# Mutating a nanobody against 4-carboxymuconolactone decarboxylase

The target is a 4-carboxymuconolactone decarboxylase from Gammaproteobacteria, possibly just one domain of it.

Target sequence: MSEKTYDSGLAIRHAMFGEEVTDRQIADASPFTRPIQDLVTEQCFGEVWSRPGLDRKTRSLATLCMLIGMGRSHELAIHVKGAVANGVTAQELSELMRHAAVYCGVPAAVGAAYTTDAALRELGISFGEGQA

The binder is a 122-residue nanobody, numbered sequentially like the target rather than by an antibody scheme.

Starting sequence: EVQLQASGGGFVQPGGSLRLSCAASGSTAGINFIGWFRQAPGKEREFVSAIQLAPGGFSYYADSVKGRFTISRDNSKNTVYLQMNSLRAEDTATYYCAPFDVMSRRALYDYWGQGTQVTVSS

Predicted structure:
């Protein structure tokens, strides 16, 4: 169970955040940070993200909303990239920013929009005319 | 399981244009992107361009083709197009389409159908 759960979680992390980035984070874990790094892979991704009751795209949208509301801009940038990997589009991200303005407040939504834009640019996405 | 068929290759002079088609049949469940890849003789297969399978979806281009190639999708058909303009001799290759993994910039599966040959020569 737990080895299969860990491997499943690692596969999800690779798909969402990239193999190189993920493996570096795991390799850089110290004896102090390794237990939480293992918990993230096994329990967050292997036990929760793997569940069929919400698909990964829906889970990404929910995660982005929670991170916007908590003001976690660093984690938001990471999860925007994961959301794109899970099939979230520019239009859906734009709608999410509008939604966040109503429920999290305009300053949080503005911050989220700029963080989201930067993360999309890091993925090498071209925003052509009419893309958003 | 999805089946992808590339077509539209040919001979063209430098500076010319070609439009490749990637027709999809079967199920696209779990596939978010379709990408174009190319392989010249004696070289490794390389990424060319990819498009997200959704209305208003993202497009990606390798640096070597930006501004010259345009990827598009026909929403009424299961077909992805690669419009190749300002073709150069170095664009000569067999072109393949495959499900694409945006995080690795590689094909999602290690399965390649027949490609379509593009030859750019004077």
């Amino acid at each position: 169970m737990s080895e299969k759960t860990y491997d499943s979680g690692l596969a999800i992390r690779h798909a969402m955040f990239g193999e190189e980035v993920t493996d570096r984070q795991i390799a850089d874990a110290s004896p102090f940070t390794r237990p939480i790094q293992d918990l993230v892979t096994e329990q967050c991704f292997g036990e929760v993200w793997s569940r069929p009751g919400l698909d990964r795209k829906t889970r990404s949208l929910a995660t982005l909303c929670m991170l916007i509301g908590m003001g976690r801009s660093h984690e938001l940038a990471i999860h925007v990239k994961g959301a794109v990997a899970n099939g979230v589009t520019a239009q859906e991200l734009s709608e999410l920013m509008r939604h966040a303005a109503v429920y999290c407040g305009v300053p949080a939504a503005v911050g989220a929009a700029y963080t989201t834009d930067a993360a999309l640019r890091e993925l090498g996405i071209s925003f052509g005319e009419g893309q958003a | 399981e999805v089946q992808l068929q590339a077509s539209g290759g040919g001979f063209v002079q430098p500076g010319g244009s070609l439009r490749l088609s990637c027709a999809a049949s079967g199920s696209t469940a779990g596939i978010n992107f379709i990408g174009w890849f190319r392989q010249a003789p004696g070289k490794e297969r390389e990424f060319v361009s990819a498009i997200q399978l959704a209305p208003g979806g993202f497009s990606y281009y390798a640096d070597s083709v930006k501004g010259r190639f345009t990827i598009s999708r026909d929403n009424s058909k299961n077909t992805v197009y690669l419009q190749m303009n300002s073709l150069r001799a170095e664009d000569t290759a067999t072109y393949y389409c495959a499900p694409f993994d945006v995080m690795s910039r590689r094909a999602l599966y290690d399965y390649w159908g027949q490609g379509t040959q593009v030859t750019v020569s004077s």

The site on the target brings together three largely helical stretches: H14 to E19, K81 to L93 with its short loop, and L120 to E129 near the C-terminus.

All structures and binding effects here are computed, not measured. Each variant is built on the running best and compared with it, beginning with the starting design.

## F33Q, F58S and V102A

This variant is expected to bind more weakly than the starting design. All three binding loops (the CDRs) lose hydrophobic bulk, but neither design can be placed reliably on the target, so contacts offer no explanation.

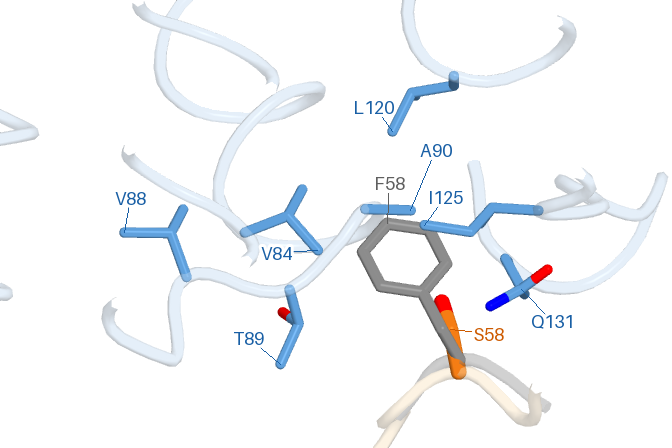
F58S near the target's V84, A90 and L120, with the old side chain gray, the new one orange and target residues blue. Throughout, dashed lines are the polar contacts of just the one model drawn; the discussion ignores those that don't recur across predictions.

## S59R and R105K

This pair is predicted to bind more strongly, and it becomes the running best. A credible binding pose appears. In CDR2, R59 makes a backbone-to-backbone hydrogen bond with the target's S126, while K105 in CDR3 bonds to the backbone of the target's L123. Neither mutation can be credited alone.

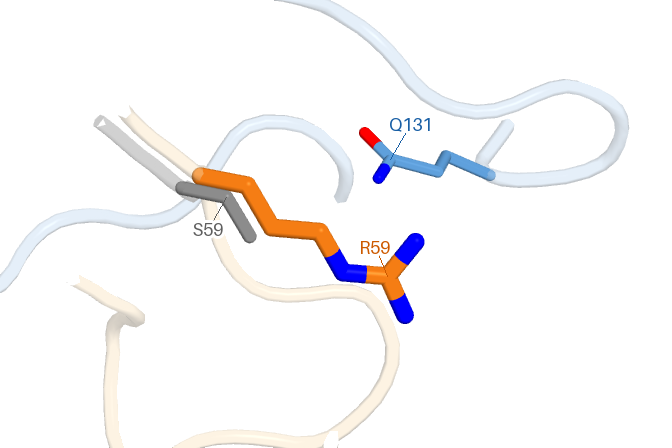
S59R beside the target's Q131.

## P55E

The modelled interface after P55E is far more stable, and the mutation is carried forward. In CDR2, P55 only grazed the target's Q91, and E55 makes no lasting contact.

Instead, the nanobody settles differently. Its framework residues F47 and Y60 now meet the target's F127, and Y60 also reaches L123. The target's I125 loses its contacts with the binder's F58 and Y60, and the R59 backbone bond disappears. Removing a rigid proline may let the loop adopt a better fit.

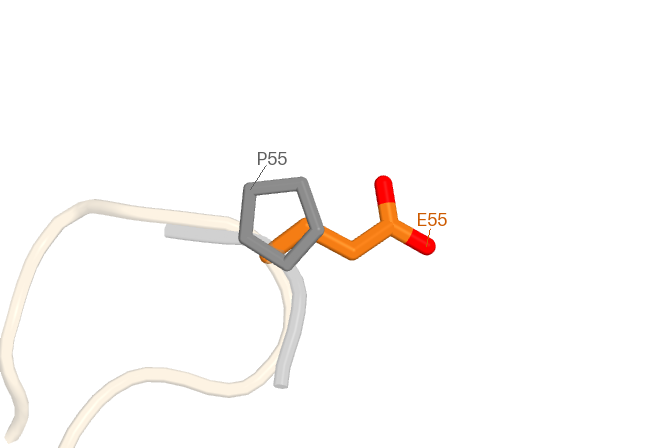
P55E, with no target residue close enough to draw.

## F33T

The predicted effect of F33T on binding is strongly unfavorable. In CDR1, F33 rested against the target's V84, and the smaller threonine loses touch with it. The nanobody slips, parting its F47 from the target's F127 and its Y60 from L123. The ring probably helps seat the whole binder.

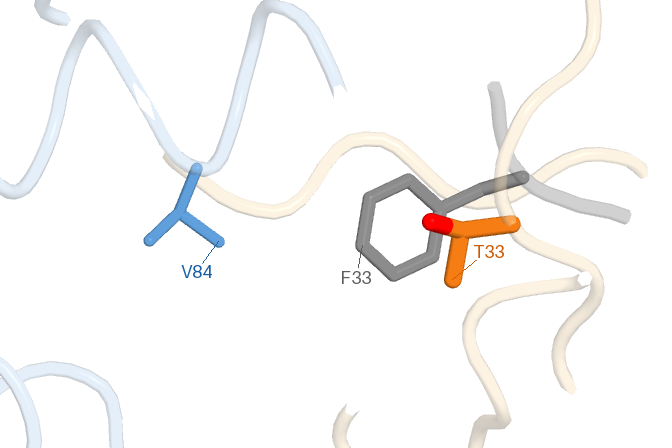
F33T next to the target's V84.

## F33Y and D101M

This variant is predicted to show weaker binding than the running best. Y33 trades hydrophobic contact with the target's V84 for a hydrogen bond to its backbone. In CDR3, D101 brushed the target's A15, whereas M101 finds no steady partner. Either mutation could be responsible.

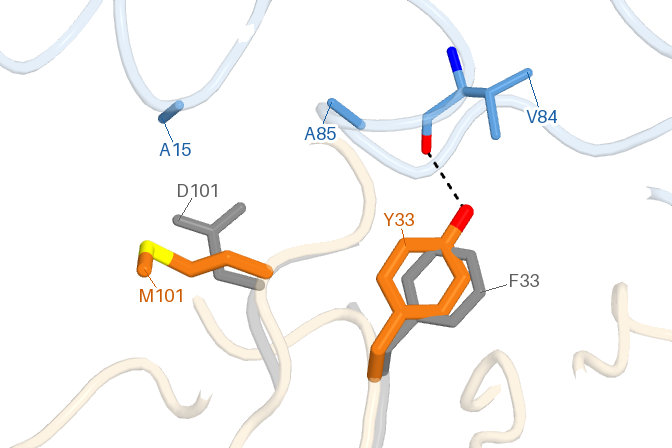
F33Y and D101M with the target's A15, V84 and A85.

## N32H, F33D and D101T

This trio is computed to bind far less strongly. In CDR1, H32 lies against the target's N86 and G87 but lacks the hydrogen bond N32 made to the A85 backbone. D33 abandons the target's V84, a poor neighbor for a charge, and T101 holds nothing. The binder moves, and its F47 and Y60 both release the target's F127.

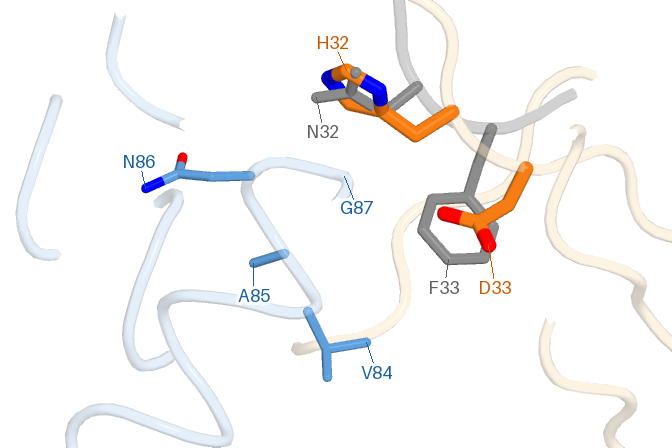
N32H and F33D beside the target's V84 to G87.

## Q52E and V102A

The interface is plausibly much less stable in this variant's model. In CDR2, Q52 hydrogen-bonded to the backbone of the target's V88. In an altered pose, E52 bonds instead to T89 and the backbones of A90 and Q91. Meanwhile A102 loses the contacts that valine made in CDR3 with the target's A85 and F127. The new hydrogen bonds apparently do not make up for what is lost.

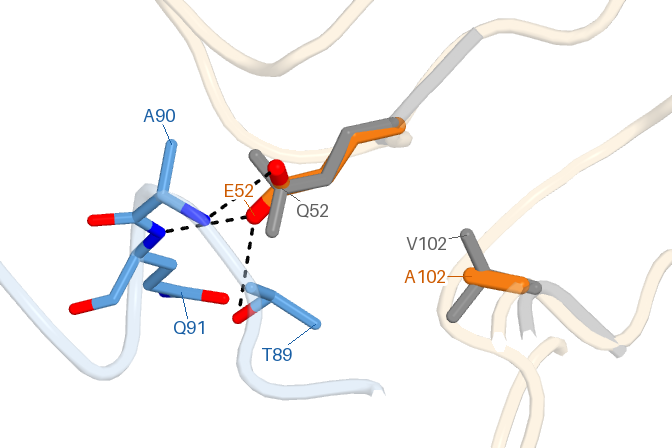
Q52E and V102A with the target's T89, A90 and Q91, the old binder laid onto the new pose.

## F33Y and F58W

The expected effect on binding is very unfavorable. In CDR2, F58 nestled among the target's V84, T89, A90 and L120. Tryptophan keeps these, adds L93, I125 and F127, and bonds to the V88 backbone, while Y33 again bonds to the target's V84 backbone.

But the binder is displaced, and its F47 and Y60 lose their hold on the target's F127 and L123, respectively. A larger ring may gain local contacts at the expense of the overall fit.

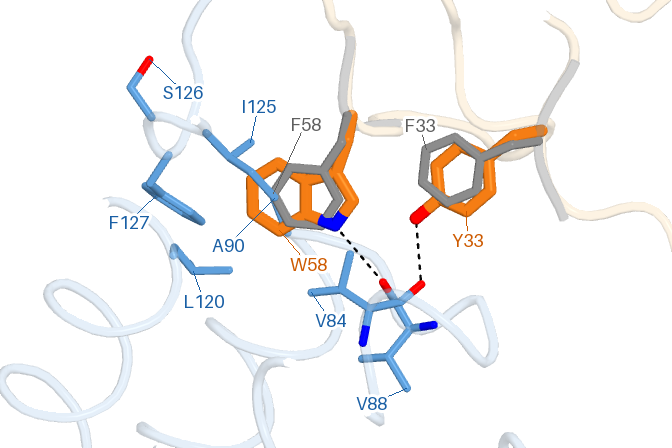
F58W and F33Y among the target's V84, V88, A90, L120 and F127.

## Q52T and V102Y

This variant is predicted to bind far more weakly, and no reliable pose emerges. Threonine may be too short for the bond Q52 made to the target's V88, and tyrosine too large for valine's place between the target's A85 and F127.

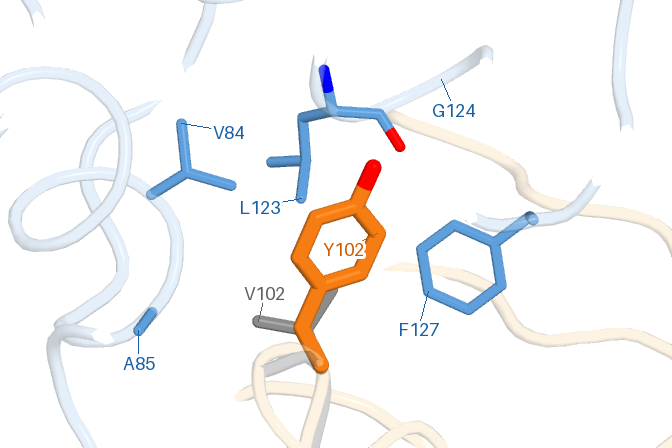
V102Y near the target's A85 and F127, with the variant laid onto the earlier design's pose.

## N32D, F33Y and K105F

These mutations are predicted to weaken binding greatly. In the running best, K105 hydrogen-bonds to both the side chain and backbone of the target's S126. Phenylalanine cannot, and keeps only the contact with F127. D32 loses the bond to the target's A85, and Y33 merely skims V84. The binder's G56 gains backbone bonds to the target's A90 and Q91 as the pose moves, but its Y60 comes away from L123, G124 and F127.

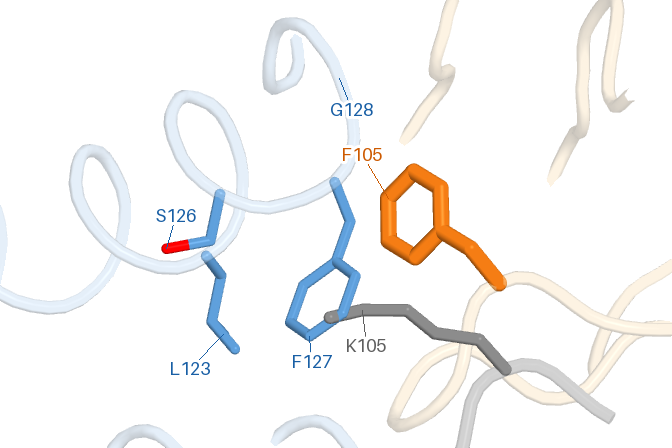
K105F with the target's L123, S126, F127 and G128.

## Q52L and M103Q

The modelled interface is far less stable, with no dependable pose. Leucine's side chain cannot replace the hydrogen bond from Q52. In CDR3, M103 lay against the target's A15, M16, F17 and K81, a mostly nonpolar patch that probably suits glutamine less well.

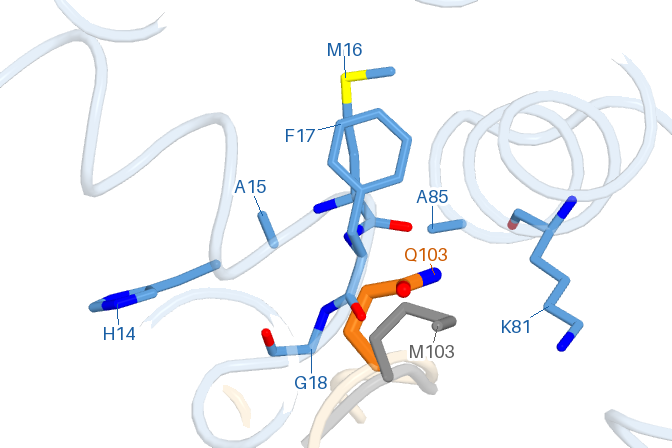
M103Q near the target's A15, M16, F17 and K81, with the variant laid onto the earlier design's pose.

## A54P

The computed effect of A54P is strongly unfavorable. Alanine at this CDR2 position brushed the target's T89, and proline only brushes G87 and T89. The nanobody shifts, however, and its F47 and F100 lose the target's F127. Stiffening the loop may disturb the seating, though the local contacts explain little.

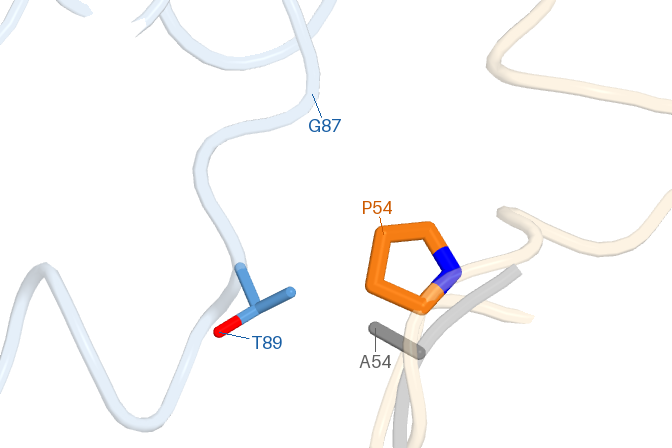
A54P beside the target's G87 and T89.

## Q52I, R59Y and R106F

This variant is predicted to show much weaker binding. I52 touches the target's G87 and T89 but loses the V88 hydrogen bond, and F106 gives up the salt bridge from R106 in CDR3 to the target's E19. Y59 gains contacts along the target's S126 to G128, including a backbone bond, yet the binder's F47 and Y60 are drawn off F127 in the new pose.

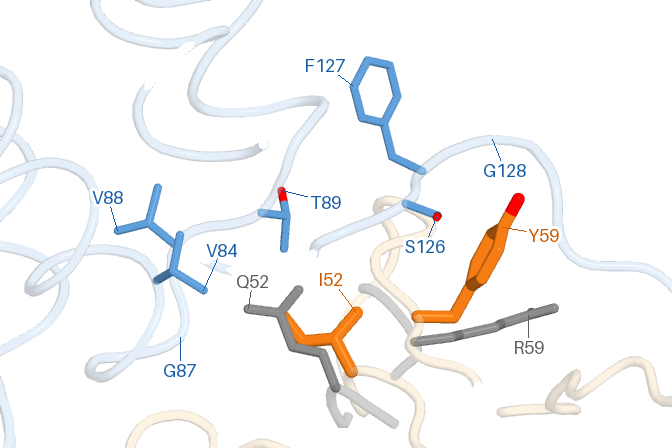
R59Y and Q52I with the target's G87, V88, T89 and S126 to G128.

## F58V, D101E and V102R

This combination is expected to bind far less strongly, and it cannot be placed with confidence. V58 probably underfills the phenylalanine's niche, while R102 brings a long, charged side chain to where valine met the target's A85 and F127. The role of E101 is unclear.

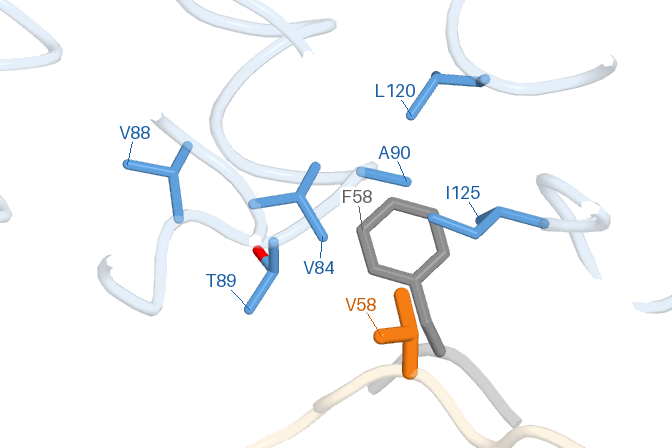
F58V among the target's V84, T89, A90 and L120.

## F58N, F100A and R106N

The predicted interface is much less stable, again without a trustworthy pose. The variant removes the ring at 58, the CDR3 ring at 100 that met the target's F127, and the charge that paired with the target's E19. Any of these losses could matter.

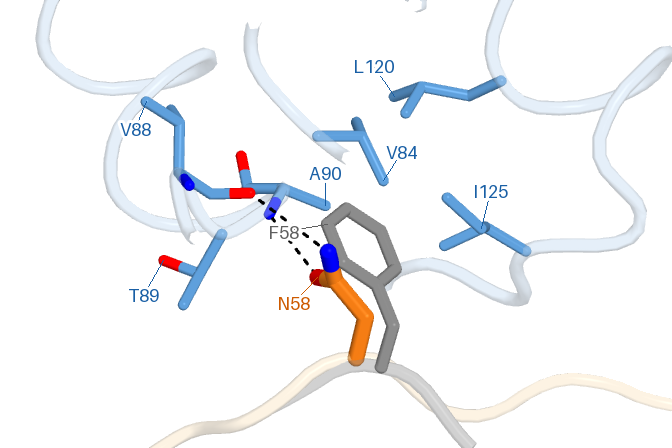
F58N among the target's V84, T89, A90 and L120.

## A54P, S104Q and A107P

The predicted effect on binding is favorable, and all three mutations join the running best. P54 now sits against the target's T89. In CDR3, Q104 reaches the target's H14 where serine had no partner, while P107, like the alanine before it, has no stable contact. The binder's N32 also gains the target's N86, and its Q52 adds a bond to the V84 backbone.

A54P alone was strongly unfavorable, so one or both CDR3 mutations seem to offset or alter its effect.

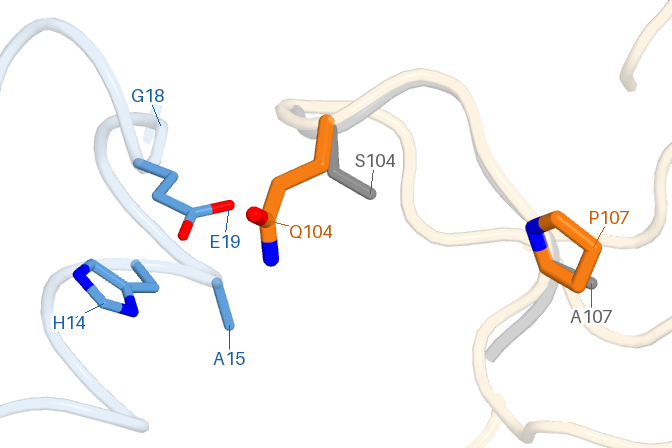
S104Q and A107P near the target's H14, A15, G18 and E19.

## F58Y

The F58Y variant is expected to bind far more weakly. Tyrosine keeps the contacts with the target's V84, T89, A90 and L120 and adds a hydrogen bond to the A90 backbone, so the contacts do not explain the drop. Burying a hydroxyl here may cost more than the bond repays.

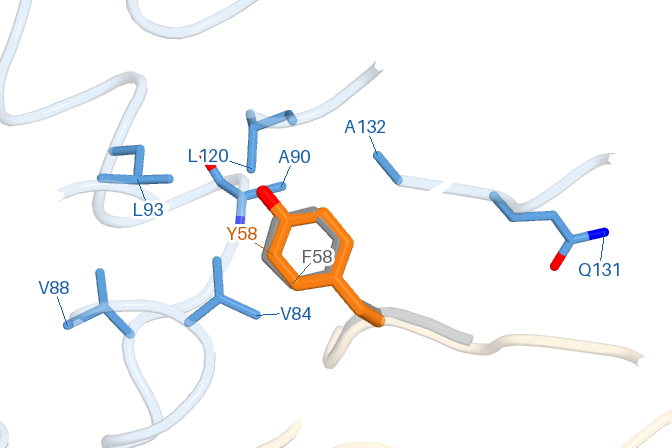
F58Y among the target's V84, A90, L93 and L120.

## Q52E

This variant is computed to bind much less strongly. Q52 bonded to the backbones of the target's V84 and V88, whereas E52 just leans on G87 and T89. The binder's F47 and Y60 also lose the target's F127. Glutamine's amide can donate hydrogen bonds to backbone carbonyls and charged glutamate cannot, which probably accounts for the loss.

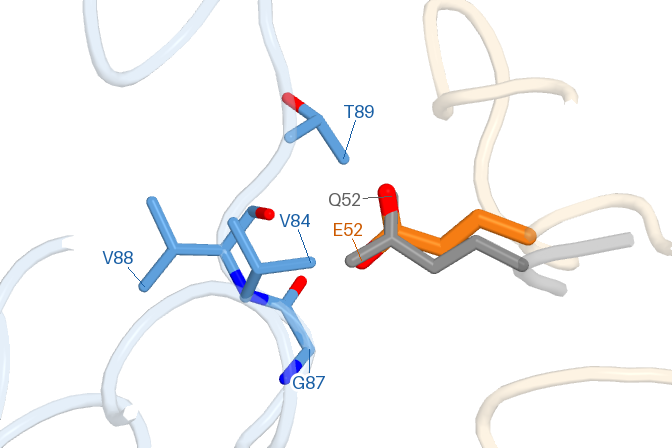
Q52E with the target's V84, G87, V88 and T89.

## What this target wants

The best design carries A54P, P55E, S59R, S104Q, R105K and A107P. It has a confidently modelled interface and is predicted to bind far better than the start.

Final sequence: EVQLQASGGGFVQPGGSLRLSCAASGSTAGINFIGWFRQAPGKEREFVSAIQLPEGGFRYYADSVKGRFTISRDNSKNTVYLQMNSLRAEDTATYYCAPFDVMQKRPLYDYWGQGTQVTVSS

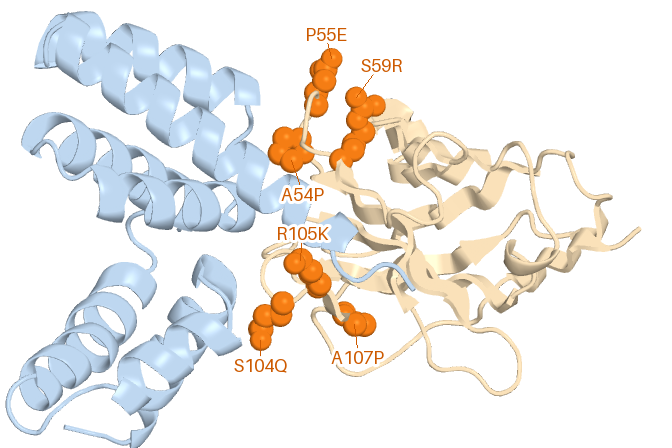
The final complex, with the target pale blue, the binder pale orange and side chains that differ from the start as orange spheres.

The predictions favor a binder that surrounds the target's F127, here with F47, Y60, F100, V102 and K105. Many of the variants predicted to bind more weakly lose part of that grip. The predictions also favor phenylalanine at binder position 33, against the target's V84, and at 58, among V84, T89, A90 and L120. Glutamine at 52 suits the target's backbone at V84 and V88.

Other positions have less direct support, having changed only alongside other mutations. The favored design uses asparagine at 32 for the target's A85 backbone, a compact hydrophobe at 102, methionine at 103 for A15 to F17, glutamine at 104 for H14, lysine at 105 for S126 and arginine at 106 for E19.

The predictions favor glutamate over proline at 55, and proline at 54 only with the accompanying CDR3 mutations. They argue against shrinking F33, adding a hydroxyl to F58, putting an acid at 52, or gaining local contacts that pull the framework away from the target's F127.